Q: The target is chemotaxis protein CheX from Heliomicrobium: MDVKHIDPFLEALHNVLPMLGFQQITRGKLSVGERFVSGKGVIVLIGTTGDVAGNIAYNLTEEVSKKIASTMMGGMPVDTFDALAQSAVSELVNMLTANAAMTLESRQIKMDISPPTIILGQNSTVTICNSRFLTVEYVVDGMKIDVNFGFNQK

The starting minibinder is: MRRRRELTEEEKREIKEMVRYAVRLFSGEDDVPVDITIEPSDEDYEVQVGKDTFPVPVPGYRIILRKRRR

The predicted pose of the binder on its target:
């Protein structure tokens, strides 16, 4: 797993989340996984190609996903993680990844991104790489967001 | 005792790169002069960086950090 291009994605969390109404953004724990992510309720998966190639998986509880969707929708209560709430969380993830891609491009590093894929279910298994991947926990207004980086070694 | 799988040189490089990245994030410095050794162990270890831990899921191995002077 190649770690040299992870920083733009961490910067994106600090760049984008405040504009959307999230206030406290801190980095939590780091860990290493192997091959697949075990879902906590909601996984949002993005594929990348180009100079930074692989997969990124955002792993969230359903409760956190509902709170994020609510914030994205102007504070509307979200009782069910339905298609509208899913679209809201997918848009957040797309904004984060696009911001990281812009930072990479400013450094002459090309990355194309796929549309996000949502995978629902606790203990779902999603393969993100063939080897080891890095997990960075973020704590956003008390909500835990795990970002899993499965970039291929070049 | 856990059964130890032989690590390839590529796997060792990847683990060391991830550990160096973690050390940089926790220390806040761009280049922390540490030597990283991966060696067989009968006990599972978590890498301690400051007050944080960095678990590496490599059964049968431990990761040792040694600070270099300069």
């Amino acid at each position: 797993m190649d770690v040299k291009h992870i920083d733009p994605f961490l910067e994106a969390l600090h760049n984008v989340l405040p504009m959307l109404g999230f206030q406290q953004i801190t980095r939590g724990k780091l860990s290493v996984g192997e091959r697949f992510v075990s879902g906590k309720g909601v996984i949002v998966l993005i594929g990348t190609t180009g100079d930074v190639a692989g997969n990124i998986a955002y792993n969230l509880t359903e409760e956190v996903s509902k709170k994020i969707a609510s914030t994205m929708m102007g504070g509307m209560p979200v009782d069910t993680f339905d298609a509208l709430a899913q679209s809201a969380v997918s848009e957040l993830v797309n904004m984060l990844t696009a911001n990281a891609a812009m930072t990479l491009e400013s450094r002459q590093i090309k990355m194309d991104i796929s549309p996000p894929t949502i995978i629902l279910g606790q203990n779902s298994t999603v393969t993100i790489c063939n080897s080891r991947f890095l997990t960075v926990e973020y704590v956003v207004d008390g909500m835990k967001i795990d970002v899993n980086f499965g970039f291929n070694q070049k | 005792m856990r059964r130890r799988r032989e690590l390839t040189e590529e796997e060792k490089r990847e683990i060391k790169e991830m550990v160096r990245y973690a050390v940089r994030l926790f220390s806040g410095e761009d280049d922390v002069p540490v030597d990283i050794t991966i060696e067989p162990s009968d006990e599972d270890y978590e890498v301690q960086v400051g007050k944080d831990t960095f678990p590496v899921p490599v059964p049968g191995y431990r990761i040792i950090l040694r600070k270099r002077r300069r």

A: All structures and binding outcomes here are computed predictions, not measurements.

Q: The first candidate combines Y21E and V58N. The binder's helical Y21 packs against target V3, I6, D7 and L134 and hydrogen-bonds to D7, while loop residue V58 grazes target R132. What do the replacements do to the interaction?

A: They are predicted to loosen it greatly, leaving no reliable pose. Glutamate probably suits neither the hydrophobic patch nor the acidic D7, though V58N may share the blame.

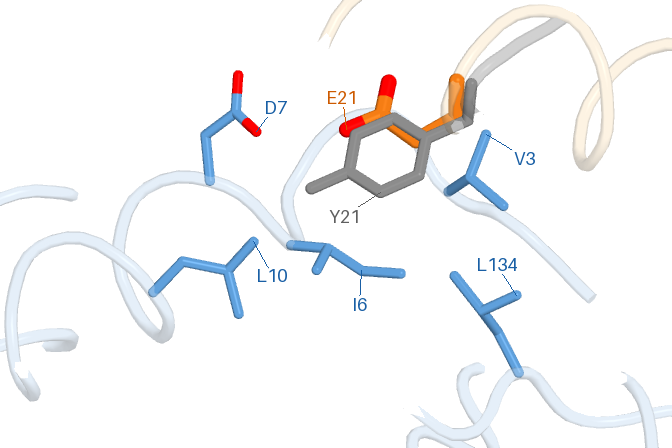
Y21E overlaid on the earlier pose, with the old side chain gray, the new one orange, and target V3, I6, D7, L10 and L134 blue. Dashes in these pictures mark polar contacts in a single prediction; some don't hold up in repeat predictions, and the text doesn't count them.

Q: Binder loop residue F54 rests on target L30, S31, V32 and L134. Is binding enhanced by F54G?

A: No, predicted binding is diminished and the pose becomes uncertain. Glycine removes the ring and adds flexibility, either of which could unsettle this loop.

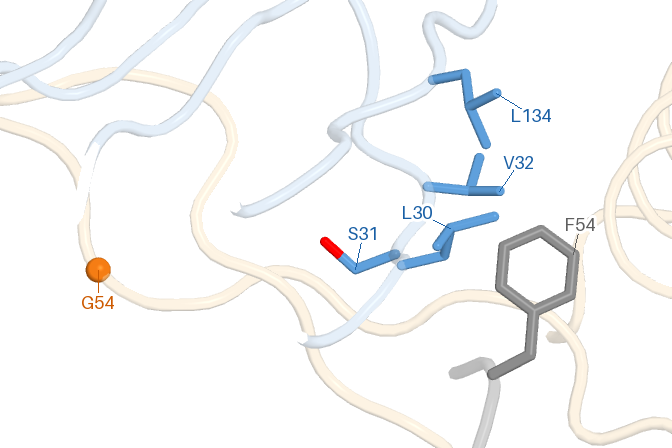
F54G overlaid on the earlier pose, beside target L30, S31, V32 and L134.

Q: The neighboring T53 only brushes target L30. How would binding shift with T53P?

A: It is predicted to strengthen, so this candidate becomes the template, the design that edits now build on. Proline also just brushes L30, so contacts don't explain the gain; it may stiffen the loop.

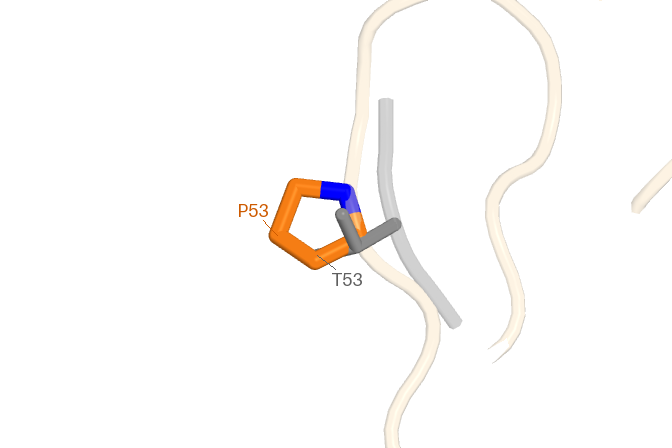
T53P, with no target residue close enough to be drawn.

Q: In the binder's helix, E11 forms a salt bridge with target R132, and I15 packs against that arginine. Does E11D with I15R give the target a stronger partner than the template?

A: No, a far weaker one in the prediction, with no dependable pose. Aspartate may fall short of R132, and a new arginine could repel it, but the effects aren't separated.

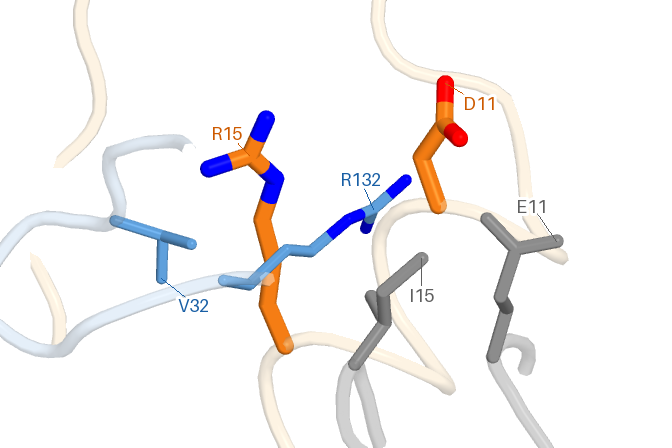
I15R and E11D with target V32 and R132.

Q: E11I replaces the same bridging glutamate, together with E17L, at a helix position that grazes target M1 and V3. Would skipping this candidate mean missing a better binder?

A: No, predicted binding declines sharply, and no convincing pose emerges. Isoleucine cannot form the salt bridge. Both candidates altering E11 suggest that it matters, though neither changes it alone.

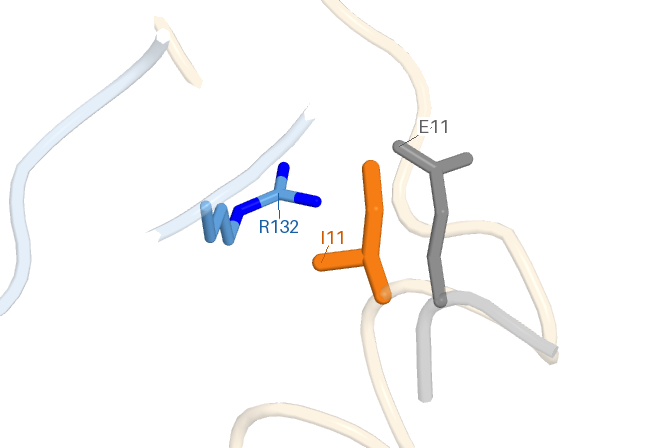
E11I overlaid on the earlier pose, beside target R132.

Q: What happens to affinity when E17G removes that light contact and F54Y alters the ring lying on target L30, S31, V32 and L134?

A: Predicted affinity falls steeply, and the binder's placement is uncertain. Glycine may destabilize the helix, or tyrosine's hydroxyl may fit poorly against a largely nonpolar surface. The template stays.

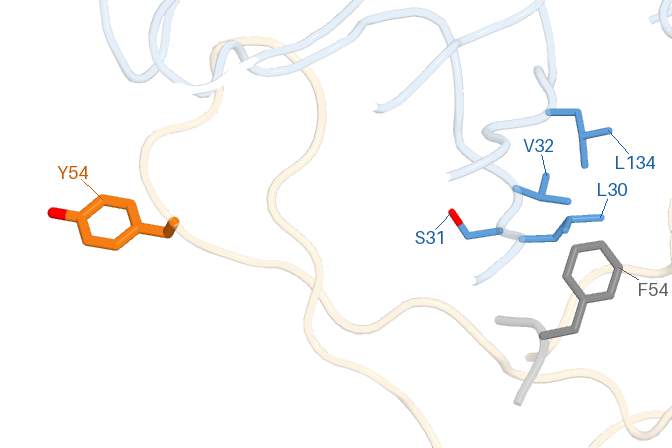
F54Y overlaid on the earlier pose, beside target L30, S31, V32 and L134.

Q: Binder loop residues V56 and P57 both pack on target V32, and P57 also on E34. What do V56L and P57V do to the interaction?

A: They tighten it in the model, and both enter the template. L56 packs on target L30 and S31, and V57 makes backbone hydrogen bonds with L30 and V32. Binder P55 gains a backbone bond to L30 and packs on K29.

The loop appears to slide along the target's strand and pair with its edge. Valine supplies the backbone NH that proline lacks, a plausible reason, although neither replacement is tested alone.

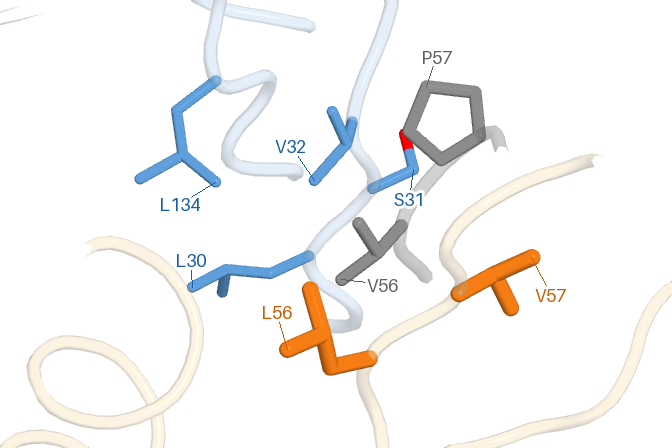
P57V and V56L, with the old binder laid onto the new pose, beside target L30, S31, V32 and L134.

Q: The binder's helical M18 touches target M1, V32, R132 and F133, while the binder's own V32, in a loop, has no steady contact. Is binding enhanced by M18I with V32L?

A: Yes, predicted binding is enhanced, and both are carried forward. I18 packs on target L134, L32 makes no lasting contact, and binder E14 gains a salt bridge to target R132. The more compact isoleucine may make room for that bridge, but the credit belongs to the pair.

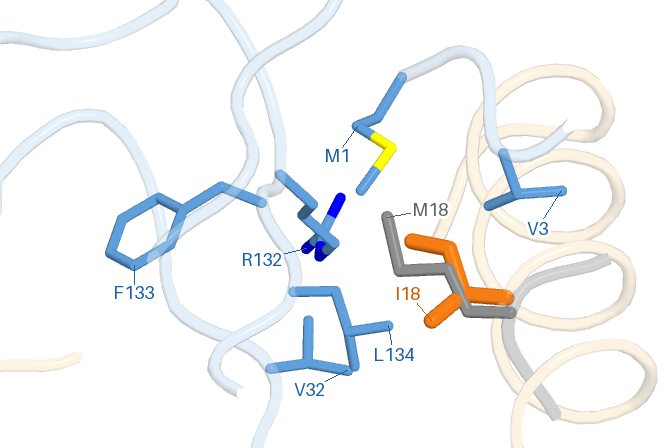
M18I with target M1, V3, V32, R132, F133 and L134.

Q: Binder I15 lies against target R132, and V58 now against target V32. How would binding shift with I15V and V58M?

A: It is predicted to stay about the same, so the template stands. V15 still touches R132, and M58 reaches both V32 and R132. Binder E14 trades its salt bridge for packing on R132, so gains and losses may cancel.

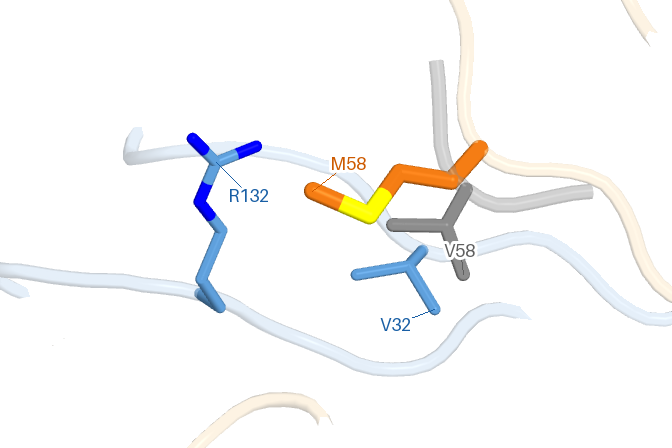
V58M with target V32 and R132.

Q: Does V58M make a stronger partner when paired with R3K, at a binder loop position with no steady target contact?

A: No, a weaker one by prediction. K3 makes no lasting contact either, M58 packs only on target V32, and E14 again loses its salt bridge, which may account for the decline.

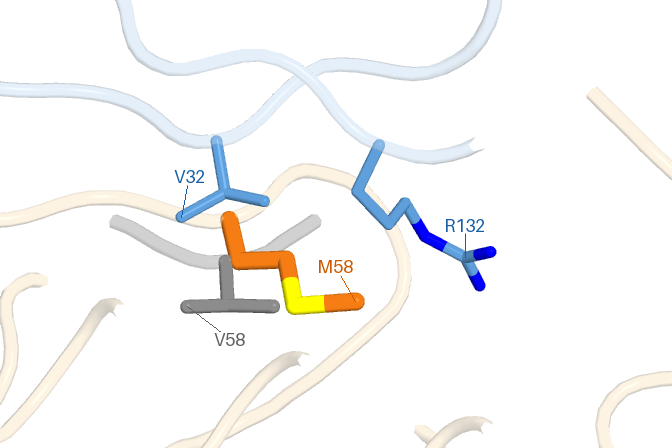
V58M beside target V32 and R132.

Q: In the current template, binder F54 no longer holds a steady target contact. Would skipping F54I mean missing a better binder?

A: Yes, it is predicted to bind better and becomes the template. I54 has no steady contact either, so the benefit seems indirect. Elsewhere, binder E17 hydrogen-bonds to target Q153, I18 packs on V3, and E14 packs on R132. Glycine and tyrosine were tried while this position still lay on the target; the rearranged loop probably has different needs.

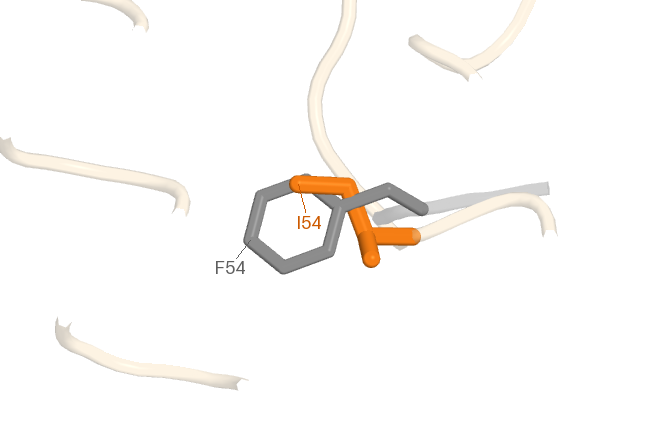
F54I, with no target residue near enough to be drawn.

Q: Binder V58 still rests on target V32. What happens to affinity with V58M alone?

A: Predicted affinity falls. Methionine keeps that contact, but the binder loses E14's salt bridge to R132 and E17's hydrogen bond to Q153. The longer side chain may disturb the arrangement around R132.

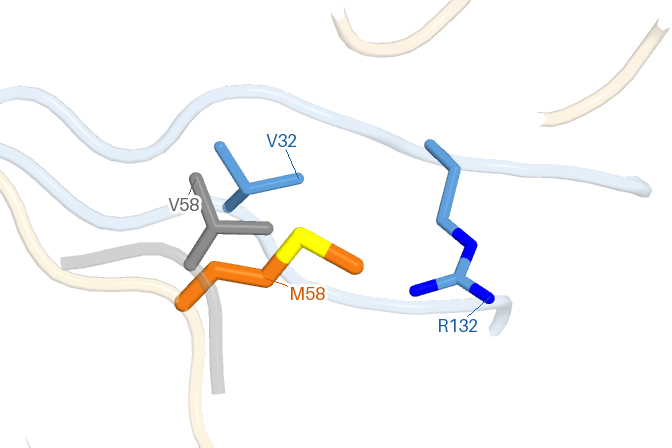
V58M alone, with target V32 and R132.

Q: And what does I15V alone do to the interaction, given that I15 packs on target R132?

A: Nothing notable; the modelled interaction holds, and the template is kept. Valine preserves the packing, so the extra carbon seems dispensable. Binder R5's salt bridge to target E34 and E17's bond to Q153 disappear at no evident cost.

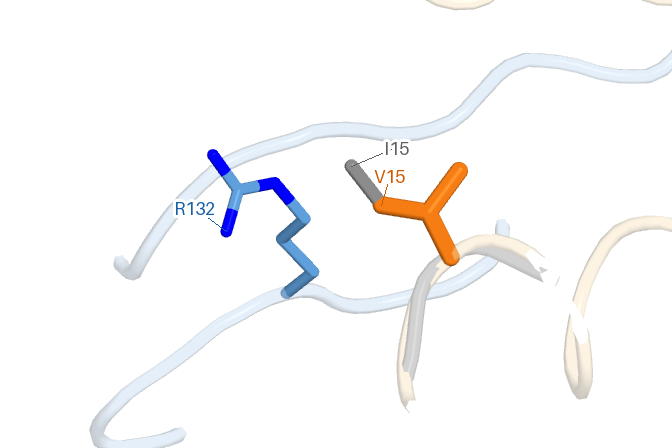
I15V with target R132.

Q: Binder loop residue Y45 has no steady target contact. Is binding enhanced when Y45H accompanies V58M, at the position resting on target V32?

A: No, it is diminished in the prediction. H45 makes no lasting contact, and M58 stays on V32. E14's salt bridge is lost, as in every V58M candidate, which points toward the methionine.

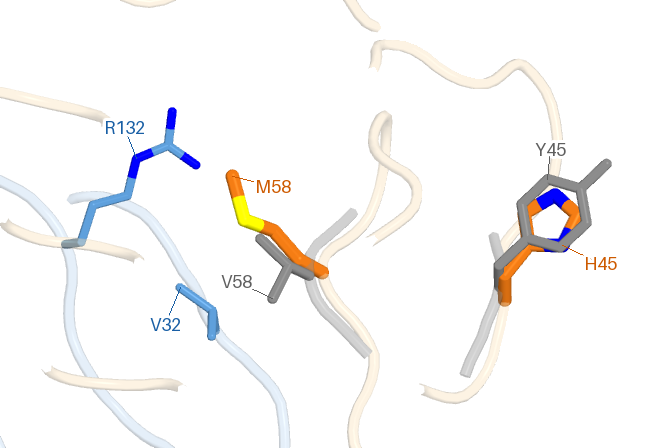
V58M and Y45H with target V32 and R132.

Q: Q48 is another binder loop residue without a steady contact. How would binding shift with Q48R?

A: Predicted binding hardly moves, and the template stays. Arginine finds no partner on the target, which probably explains the tolerance.

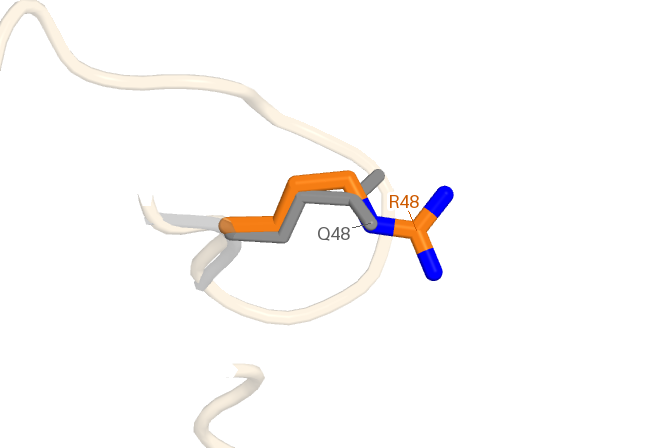
Q48R, with no target residue within drawing range.

Q: Neither binder E6, in a loop, nor V34, in a strand, steadily touches the target. Do E6P and V34I make a stronger partner?

A: No, the prediction is a weaker one. Neither new residue gains a steady contact. The R5 bridge to target E34 and the E17 bond to Q153 vanish, but I15V loses both harmlessly, so the contacts leave this decline unexplained.

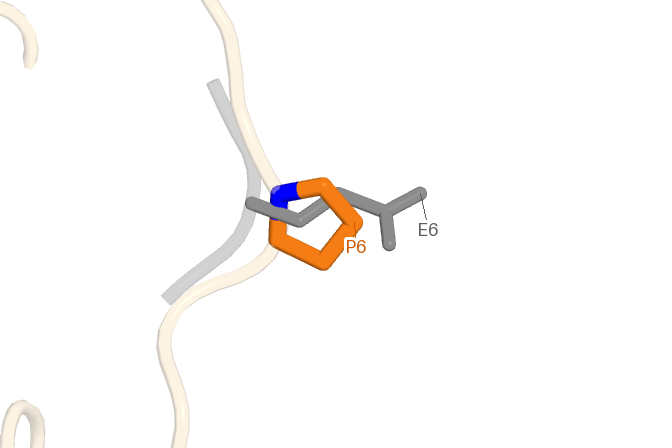
E6P, with no target residue close enough to be shown.

Q: Which design comes out best overall?

A: The template carrying M18I, V32L, T53P, F54I, V56L and P57V. It is predicted to bind far better than the start, with a confidently modelled interface: MRRRRELTEEEKREIKEIVRYAVRLFSGEDDLPVDITIEPSDEDYEVQVGKDPIPLVVPGYRIILRKRRR

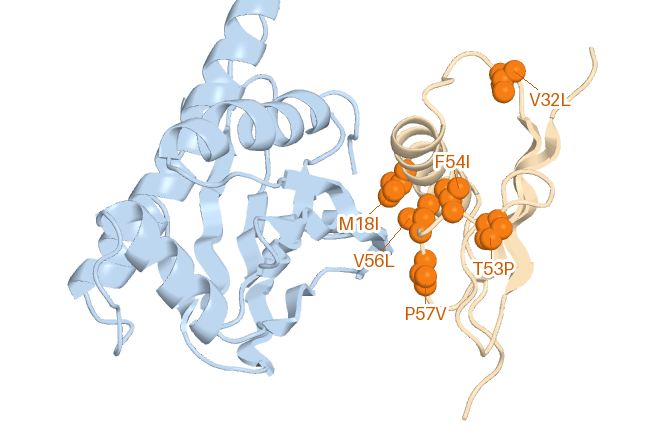
The whole final complex, with the target pale blue, the binder pale orange, and side chains that differ from the start as orange spheres.

Q: What does this target want from a binder?

A: The predictions favor a helix that covers its hydrophobic patch and complements the nearby charges. Aromatic Y21 and branched I18 cover target V3 and L134, with L25 on L10 and F26 on L30. R24 and Y21 engage target D7. Glutamates at 11 and 14 pair with target R132, while isoleucine or valine at 15 packs against it.

They also favor a loop that pairs with the target's strand at L30 and V32, through the backbones of P55 and V57. L56 and a compact V58 pack alongside, with P53 and I54 apparently helping indirectly.

The models argue against methionine at 58 and, while that position lies on the target, glycine at 54. Less certainly, since these edits come in pairs, they disfavor an acid at 21, a positive charge at 15, losing the glutamate at 11, and restoring proline at 57, whose backbone NH is useful for strand pairing.